# Nanobody mutations against a response regulator receiver protein

Target: response regulator receiver protein from Alphaproteobacteria (possibly one domain of it): MTAKRSMKASAVLVVEDDDLVRLCAVEMLEDAGFTIVEARHADEAWFILHERSDIGALFTDVDMPGTMCGVTLAGRVHDAWPDIRLVVTSGRQRFADGEIPDHGRFVPKPYSLDQVVDAIQHAV

Starting nanobody, the first parent, numbered sequentially like the target: EVQLVESGGGLVQAGGSLRLSCAASGFTVSDGIMTWYRQAPGKEREWVAAIFTDGSTQYADSVKGRFTISRDNSKNTVYLQMNSLKPEDTAVYYCNVFLFDDEGDVDQYWGQGTQVTVSS

Backbone model:
Amino acid sequence: MTAKRSMKASAVLVVEDDDLVRLCAVEMLEDAGFTIVEARHADEAWFILHERSDIGALFTDVDMPGTMCGVTLAGRVHDAWPDIRLVVTSGRQRFADGEIPDHGRFVPKPYSLDQVVDAIQHAV
Amino acid sequence: EVQLVESGGGLVQAGGSLRLSCAASGFTVSDGIMTWYRQAPGKEREWVAAIFTDGSTQYADSVKGRFTISRDNSKNTVYLQMNSLKPEDTAVYYCNVFLFDDEGDVDQYWGQGTQVTVSS
Repeated sequence: MTAKRSMKASAVLVVEDDDLVRLCAVEMLEDAGFTIVEARHADEAWFILHERSDIGALFTDVDMPGTMCGVTLAGRVHDAWPDIRLVVTSGRQRFADGEIPDHGRFVPKPYSLDQVVDAIQHAV
Repeated sequence: EVQLVESGGGLVQAGGSLRLSCAASGFTVSDGIMTWYRQAPGKEREWVAAIFTDGSTQYADSVKGRFTISRDNSKNTVYLQMNSLKPEDTAVYYCNVFLFDDEGDVDQYWGQGTQVTVSS
């Protein structure tokens, strides 16, 4: 088991291409006391992770268009930064938690604050 | 072969402006993350600006509001417009690209750098 970063001192990277969905997720999590960093797509998210050391969790939509989907991003993050907690969300697909690398968690859309907070806390 | 060639550096007075260019070959600039980094003597290399595949941009806090990254796909070139320059901006500026392959691996390529010197 790779040791995970403390979420009290770490930011959550939220990756979502839909502006309204992303805004809602950010506001909800900030209201719950998380420090949030946003990305609209996977290459932006990867760049942020490459340049920052204070990200403790990745919360990513897997249904993103482009050259890298959220599943590929989660796999890349697992390989490069195994101490980051992985939480994936989808409105189109469902995942078992065992299908996500590094004991990551799945949260179906639509989701509540409690579902996301629980997923972040238990993504070990 | 991926190549990045920077130009436009030089000596400028504080408060002045410069425009850096990065001409790319061997790939299309809209297919990767194009980034400007800088390195001052005795300091670690730091990123200053990035433009992503969808055209969105991000900036380091130290340059926000003064620097603008842009891309001209017809010339396969990325620019860094630097305004309100300060002596603290003195550095070698490097163009960089992150390219993702079909397997999800990331390759990184650097230009040779162009010197920017801001005198007081």

Every structure and every verdict on binding below was computed; nothing was measured.

## S56Y

The S56Y mutant, changed in CDR2, was far inferior to the parent by the score. In the parent, the nanobody's Ser56 made only slight contact with the target's Arg40, His41 and Glu44. The mutant could not be placed on the target with confidence, so what Tyr56 did there is unknown. The contacts did not explain so large a loss from such a lightly engaged position.

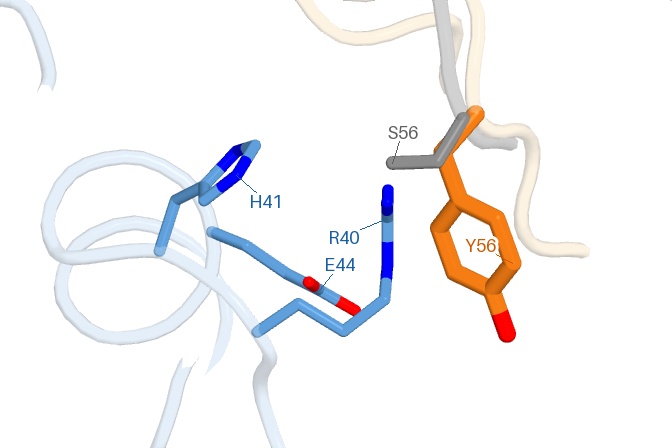
S56Y beside the target's Arg40, His41 and Glu44, with the old side chain in gray, the new one in orange and target residues in blue. Dashes in these pictures mark polar contacts in a single prediction; the description keeps to bonds found in a majority of the models.

## F52L/Q58A/D105S

This mutant combined F52L and Q58A in CDR2 with D105S in CDR3, and it was far inferior by the score. The parent's Phe52 packed against the target's His41, Asp43, Glu44 and Phe47. Gln58 hydrogen-bonded to Glu44 and also touched Ile48, while Asp105 only grazed Arg76. No reliable pose emerged for the mutant. Alanine cannot make a side-chain hydrogen bond to Glu44, which may have contributed, but the three mutations were not separated.

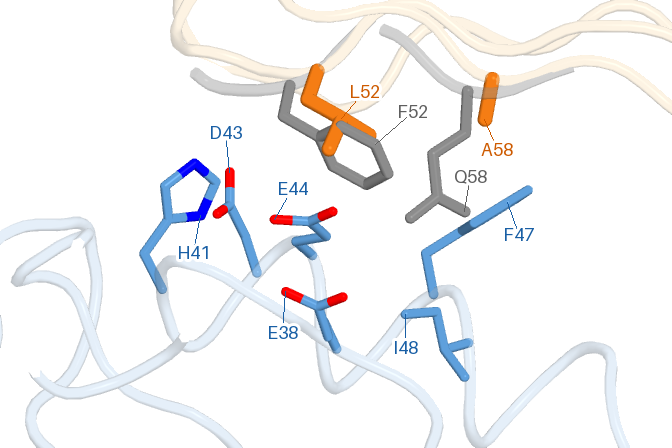
F52L and Q58A, with the target's Glu38, His41, Asp43, Glu44, Phe47 and Ile48.

## I33D/D54F/F98Y

I33D in CDR1, D54F in CDR2 and F98Y in CDR3 were tried together, and the result was far inferior to the parent. Ile33 had packed on the target's Asp43 and Phe47, Asp54 had hydrogen-bonded to His41, and Phe98 had lain against Trp46, Phe47 and His50. The mutant's own contacts could not be modelled with confidence. One likely problem was I33D, which put a negative charge near the target's Asp43, although the blame could not be assigned to it alone.

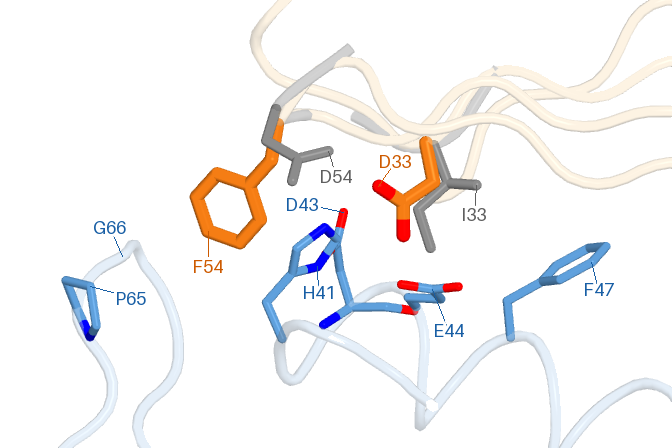
I33D and D54F laid onto the parent's pose, with the target's His41, Asp43, Glu44, Phe47, Pro65 and Gly66.

## I33Y/G104D/V106I

With I33Y in CDR1 and G104D and V106I in CDR3, the mutant scored far below the parent. Besides Ile33 on Asp43 and Phe47, the parent had a hydrogen bond from the backbone of Gly104 to the target's Arg76, and Val106 packed on Trp46. The model lost a dependable pose. Tyrosine is larger and more polar than isoleucine, so it may have fitted poorly beside Phe47, but the other two mutations could equally have mattered.

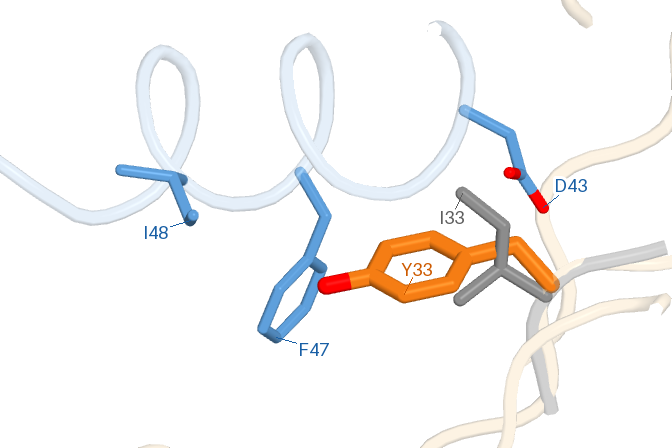
I33Y laid onto the parent's pose, with the target's Asp43, Phe47 and Ile48.

## I33Y/S56T/F98R

I33Y returned here with S56T in CDR2 and F98R in CDR3; this mutant too was far inferior by the score. The parent's Phe98 packed on the target's Trp46, Phe47 and His50, whereas Ser56 made little contact. Again the mutant's placement was too uncertain to read. F98R replaced an aromatic ring with a charged chain in a largely aromatic spot, a plausible cost that this combination did not isolate.

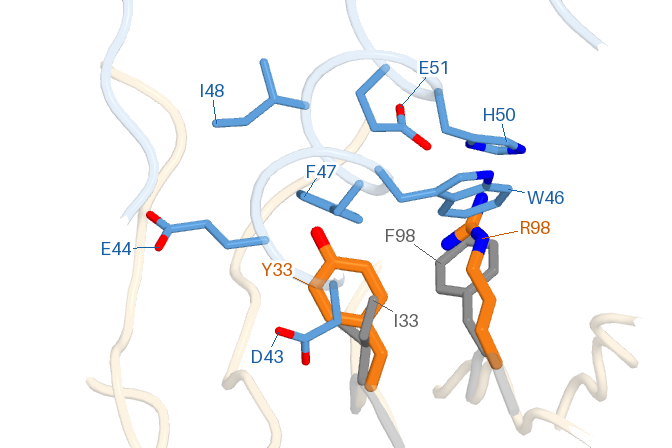
I33Y and F98R laid onto the parent's pose, with the target's Asp43, Glu44, Trp46, Phe47, Ile48, His50 and Glu51.

## D105N

The single CDR3 mutation D105N left the mutant about level with the parent, which was therefore kept. Asp105 had only brushed the target's Arg76, and Asn105 did the same. Asparagine is close to aspartate in size and still polar, so losing the negative charge apparently cost little at so light a contact.

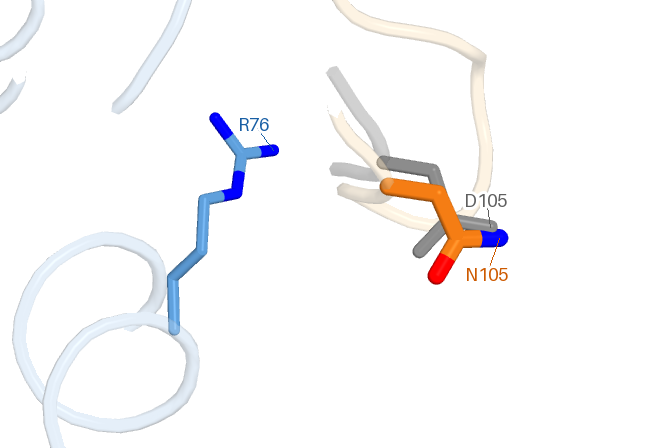
D105N beside the target's Arg76.

## S56M/F100Y/D105E

S56M in CDR2 joined F100Y and D105E in CDR3, and the mutant was far inferior to the parent. Phe100 had packed on the target's Trp46 and Met68, while Ser56 and Asp105 had each made only faint contact. How the mutant sat on the target could not be settled. Tyrosine kept the ring but added a polar hydroxyl near those hydrophobic residues, which may have hurt; the data did not single it out.

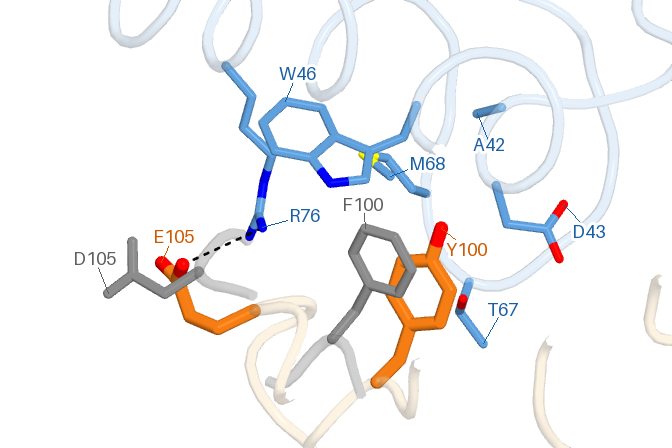
F100Y and D105E, with the target's Ala42, Asp43, Trp46, Thr67, Met68 and Arg76.

## F52Y/F98W/F100H

Three phenylalanines changed at once, F52Y in CDR2 and F98W and F100H in CDR3, and by the score the mutant was far inferior. In the parent, Phe52 covered His41, Asp43, Glu44 and Phe47 of the target, Phe98 covered Trp46, Phe47 and His50, and Phe100 met Trp46 and Met68. The model offered no trustworthy arrangement for the replacements. All three remained aromatic, so an aromatic ring alone was evidently not enough; histidine's polarity beside Met68 was one possible fault among several.

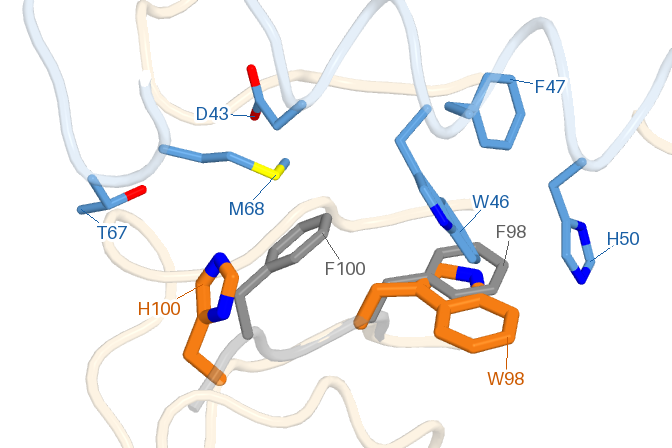
F98W and F100H laid onto the parent's pose, with the target's Asp43, Trp46, Phe47, His50, Thr67 and Met68.

## Q108E

Q108E, a single mutation in CDR3, was superior to the parent by the score and became the new parent. Both Gln108 and Glu108 made only marginal contact with the target's His50, so the contacts did not explain the gain. A negative charge near histidine could be mildly favorable, but that is a tentative reading.

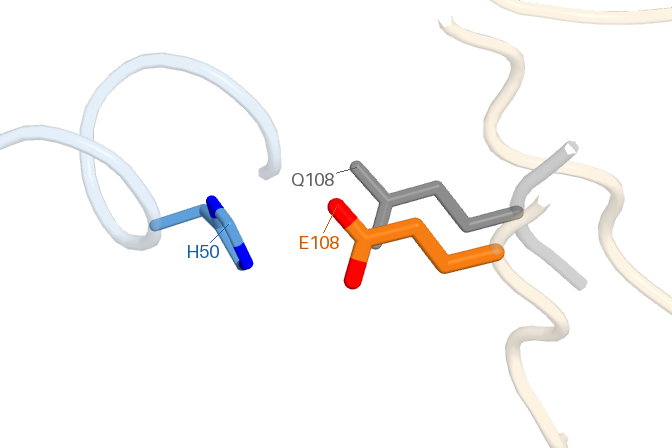
Q108E beside the target's His50.

## T53I/F98L/G104L

Built on the Q108E parent, T53I in CDR2 with F98L and G104L in CDR3 proved far inferior. Thr53 had hydrogen-bonded to the target's Asp43 through both backbone and side chain, Phe98 had packed on Phe47 and His50, and Gly104 had lightly touched Arg76. The mutant's pose was not credible enough to compare. Isoleucine has no side-chain group to hydrogen-bond Asp43, a probable but unisolated cost.

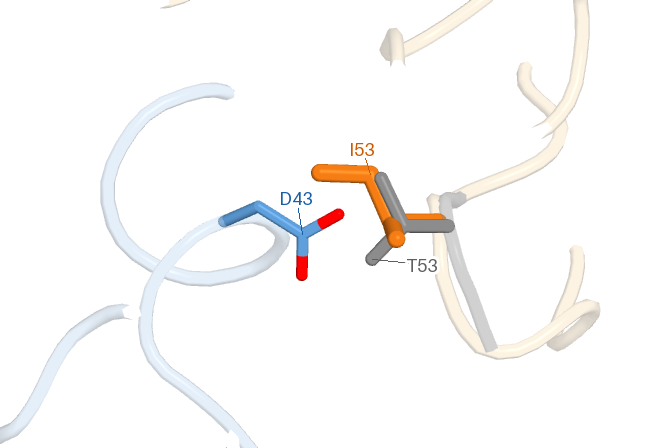
T53I laid onto the parent's pose, with the target's Asp43.

## I33V/F52W/S56G

I33V in CDR1 and F52W and S56G in CDR2 gave a mutant far inferior to the parent. Ile33 had packed on the target's Asp43 and Phe47, Phe52 on His41, Asp43, Glu44 and Phe47, and Ser56 had hydrogen-bonded to His41. No firm contacts could be assigned to the mutant. Tryptophan is bulkier than phenylalanine and may have crowded this already packed site, though either companion mutation might have contributed.

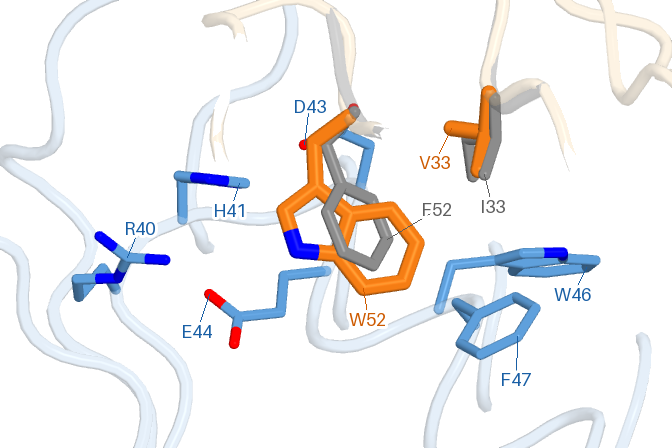
I33V and F52W laid onto the parent's pose, with the target's Arg40, His41, Asp43, Glu44, Trp46 and Phe47.

## Q58K/D105N/V106I

Q58K in CDR2 with D105N and V106I in CDR3 was superior to the parent by the score, and all three mutations were carried forward. Gln58's hydrogen bond to the target's Glu44 gave way to Lys58 packing on Phe47. Asn105 hydrogen-bonded to Arg76, where Asp105 had held no steady contact. Ile106 kept Val106's packing on Trp46 and added Met68 and Arg76. Elsewhere, the nanobody's Asp54 gained a salt bridge with Arg40, and Phe100 exchanged Trp46 for Thr67. Isoleucine's extra bulk probably helped it cover more of the target, but the gain belonged to the set.

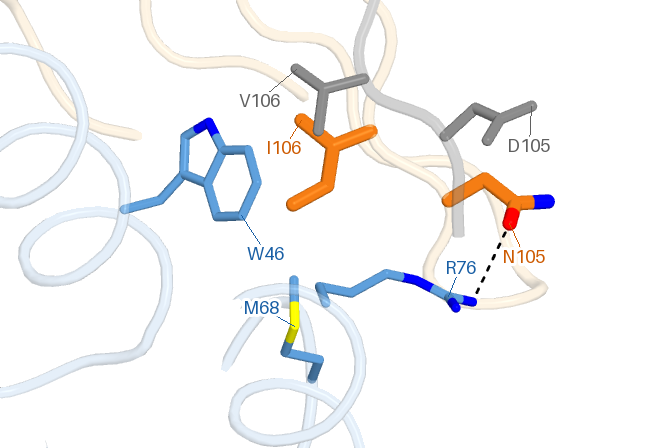
D105N and V106I, with the target's Trp46, Met68 and Arg76.

## S56T/F100M/E108D

S56T in CDR2 was combined with F100M and E108D in CDR3, and the mutant fell far below the new parent. Ser56 had hydrogen-bonded to the target's Arg40, Phe100 had packed on Asp43, Thr67 and Met68, and Glu108 had just reached His50. The mutant's binding pose remained unclear. Methionine lacks phenylalanine's aromatic ring, which may have weakened that packing, but its share of the loss could not be separated.

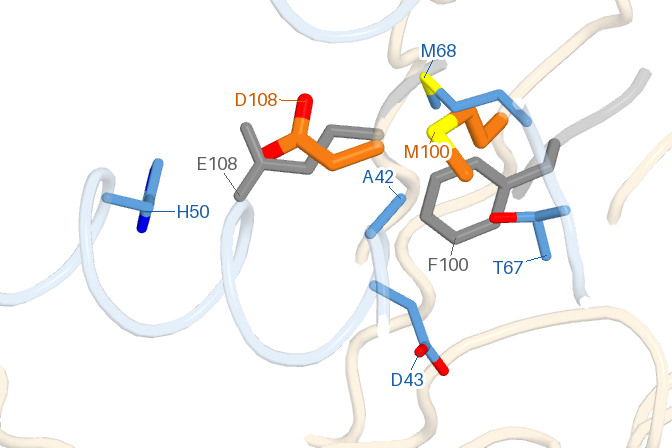
F100M and E108D laid onto the parent's pose, with the target's Ala42, Asp43, His50, Thr67 and Met68.

## D54E/S56Y/L99V

D54E and S56Y in CDR2, together with L99V in CDR3, made a mutant superior to the parent, and all three mutations were kept. Glu54 still packed on the target's His41 but lost Asp54's salt bridge with Arg40. Tyr56 packed on Arg40 and Glu44, replacing Ser56's hydrogen bond to Arg40. Neither Leu99 nor Val99 held a steady contact. Tyrosine's larger surface may have compensated for the lost polar contacts. S56Y alone had failed in the starting design, so its value appeared to depend on the surrounding sequence.

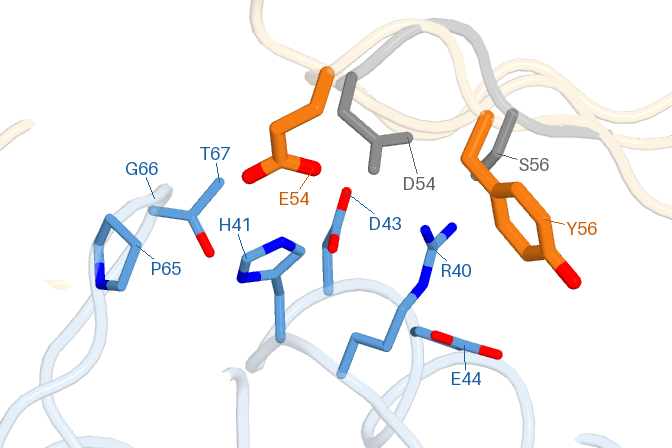
D54E and S56Y, with the target's Arg40, His41, Asp43, Glu44, Pro65, Gly66 and Thr67.

## T35A/T53V/F98I

T35A in CDR1, T53V in CDR2 and F98I in CDR3 produced a mutant far inferior by the score. Thr35 had packed on the target's Phe47, Phe98 on Trp46 and His50, and Thr53 had hydrogen-bonded to Asp43 while touching Thr67. The model could not settle where the mutant bound. Valine is similar in size to threonine but lacks its hydroxyl, so losing the side-chain hydrogen bond to Asp43 was a reasonable suspect, not an isolated cause.

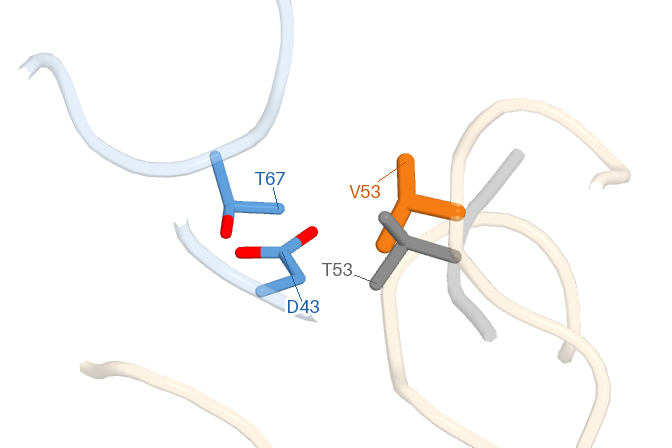
T53V, with the target's Asp43 and Thr67.

## T35I/A50F/E54Q

T35I in CDR1 with A50F and E54Q in CDR2 was far inferior, and the parent stood. Thr35 and Ala50 had both packed on the target's Phe47, and Glu54 on His41. No usable pose was obtained. Phenylalanine is much larger than alanine and may have been too bulky beside Phe47, although the other mutations could not be cleared.

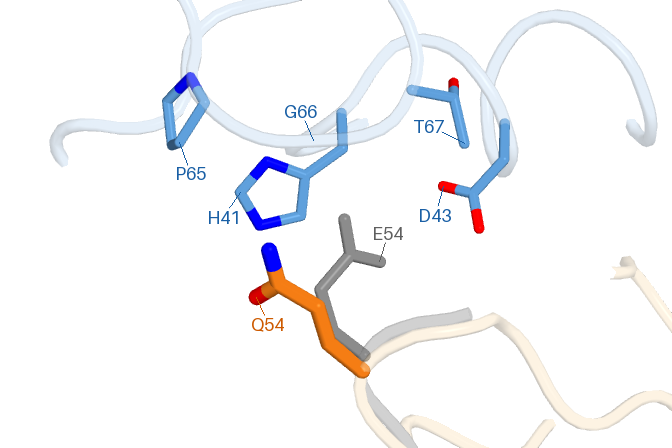
E54Q laid onto the parent's pose, with the target's His41, Asp43, Pro65, Gly66 and Thr67.

## Final design

The best design was the D54E/S56Y/L99V mutant, which also carried Q58K, D105N, V106I and Q108E. It was far superior to the starting nanobody by the score, with a moderately confident predicted interface.

Final nanobody: EVQLVESGGGLVQAGGSLRLSCAASGFTVSDGIMTWYRQAPGKEREWVAAIFTEGYTKYADSVKGRFTISRDNSKNTVYLQMNSLKPEDTAVYYCNVFVFDDEGNIDEYWGQGTQVTVSS

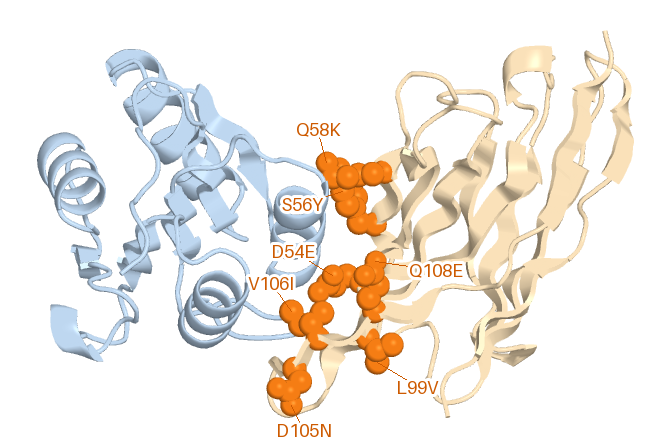
The whole final complex, with the target in pale blue, the nanobody in pale orange and the side chains that differ from the start as orange spheres.

## What this target wants from a binder

The predictions favored a hydrophobic core on the target's Trp46, Phe47 and Met68, edged by polar contacts. The nanobody's Ile33, Phe52, Phe98 and Phe100 supplied much of that core. Every mutant that changed one of them was far inferior, including those with other aromatics, but always with companion mutations, so keeping them is prudent rather than proven. The same caution applied to the small Thr35 and Ala50 beside Phe47.

At position 53, threonine suited Asp43 because it could hydrogen-bond through its side chain; isoleucine and valine appeared only in failed sets. Near His41 and Arg40, an acidic residue at 54 was favored, as Phe54 and Gln54 occurred only in losing mutants. Tyr56 was favored in the later design but not in the starting one. Lys58 suited acidic Glu44, and formed a salt bridge with it in the final model.

Near Arg76, the predictions favored keeping Gly104, whose backbone hydrogen-bonded there, alongside polar Asn105 and hydrophobic Ile106. D105N was neutral alone, so its later benefit remained uncertain. Glu108 had the clearest support, since Q108E helped by itself, though its contacts did not show why. Above all, the predictions advised against placing charge in the hydrophobic core, adding bulk beside Phe47 or removing the hydrogen-bonding side chain that faced Asp43.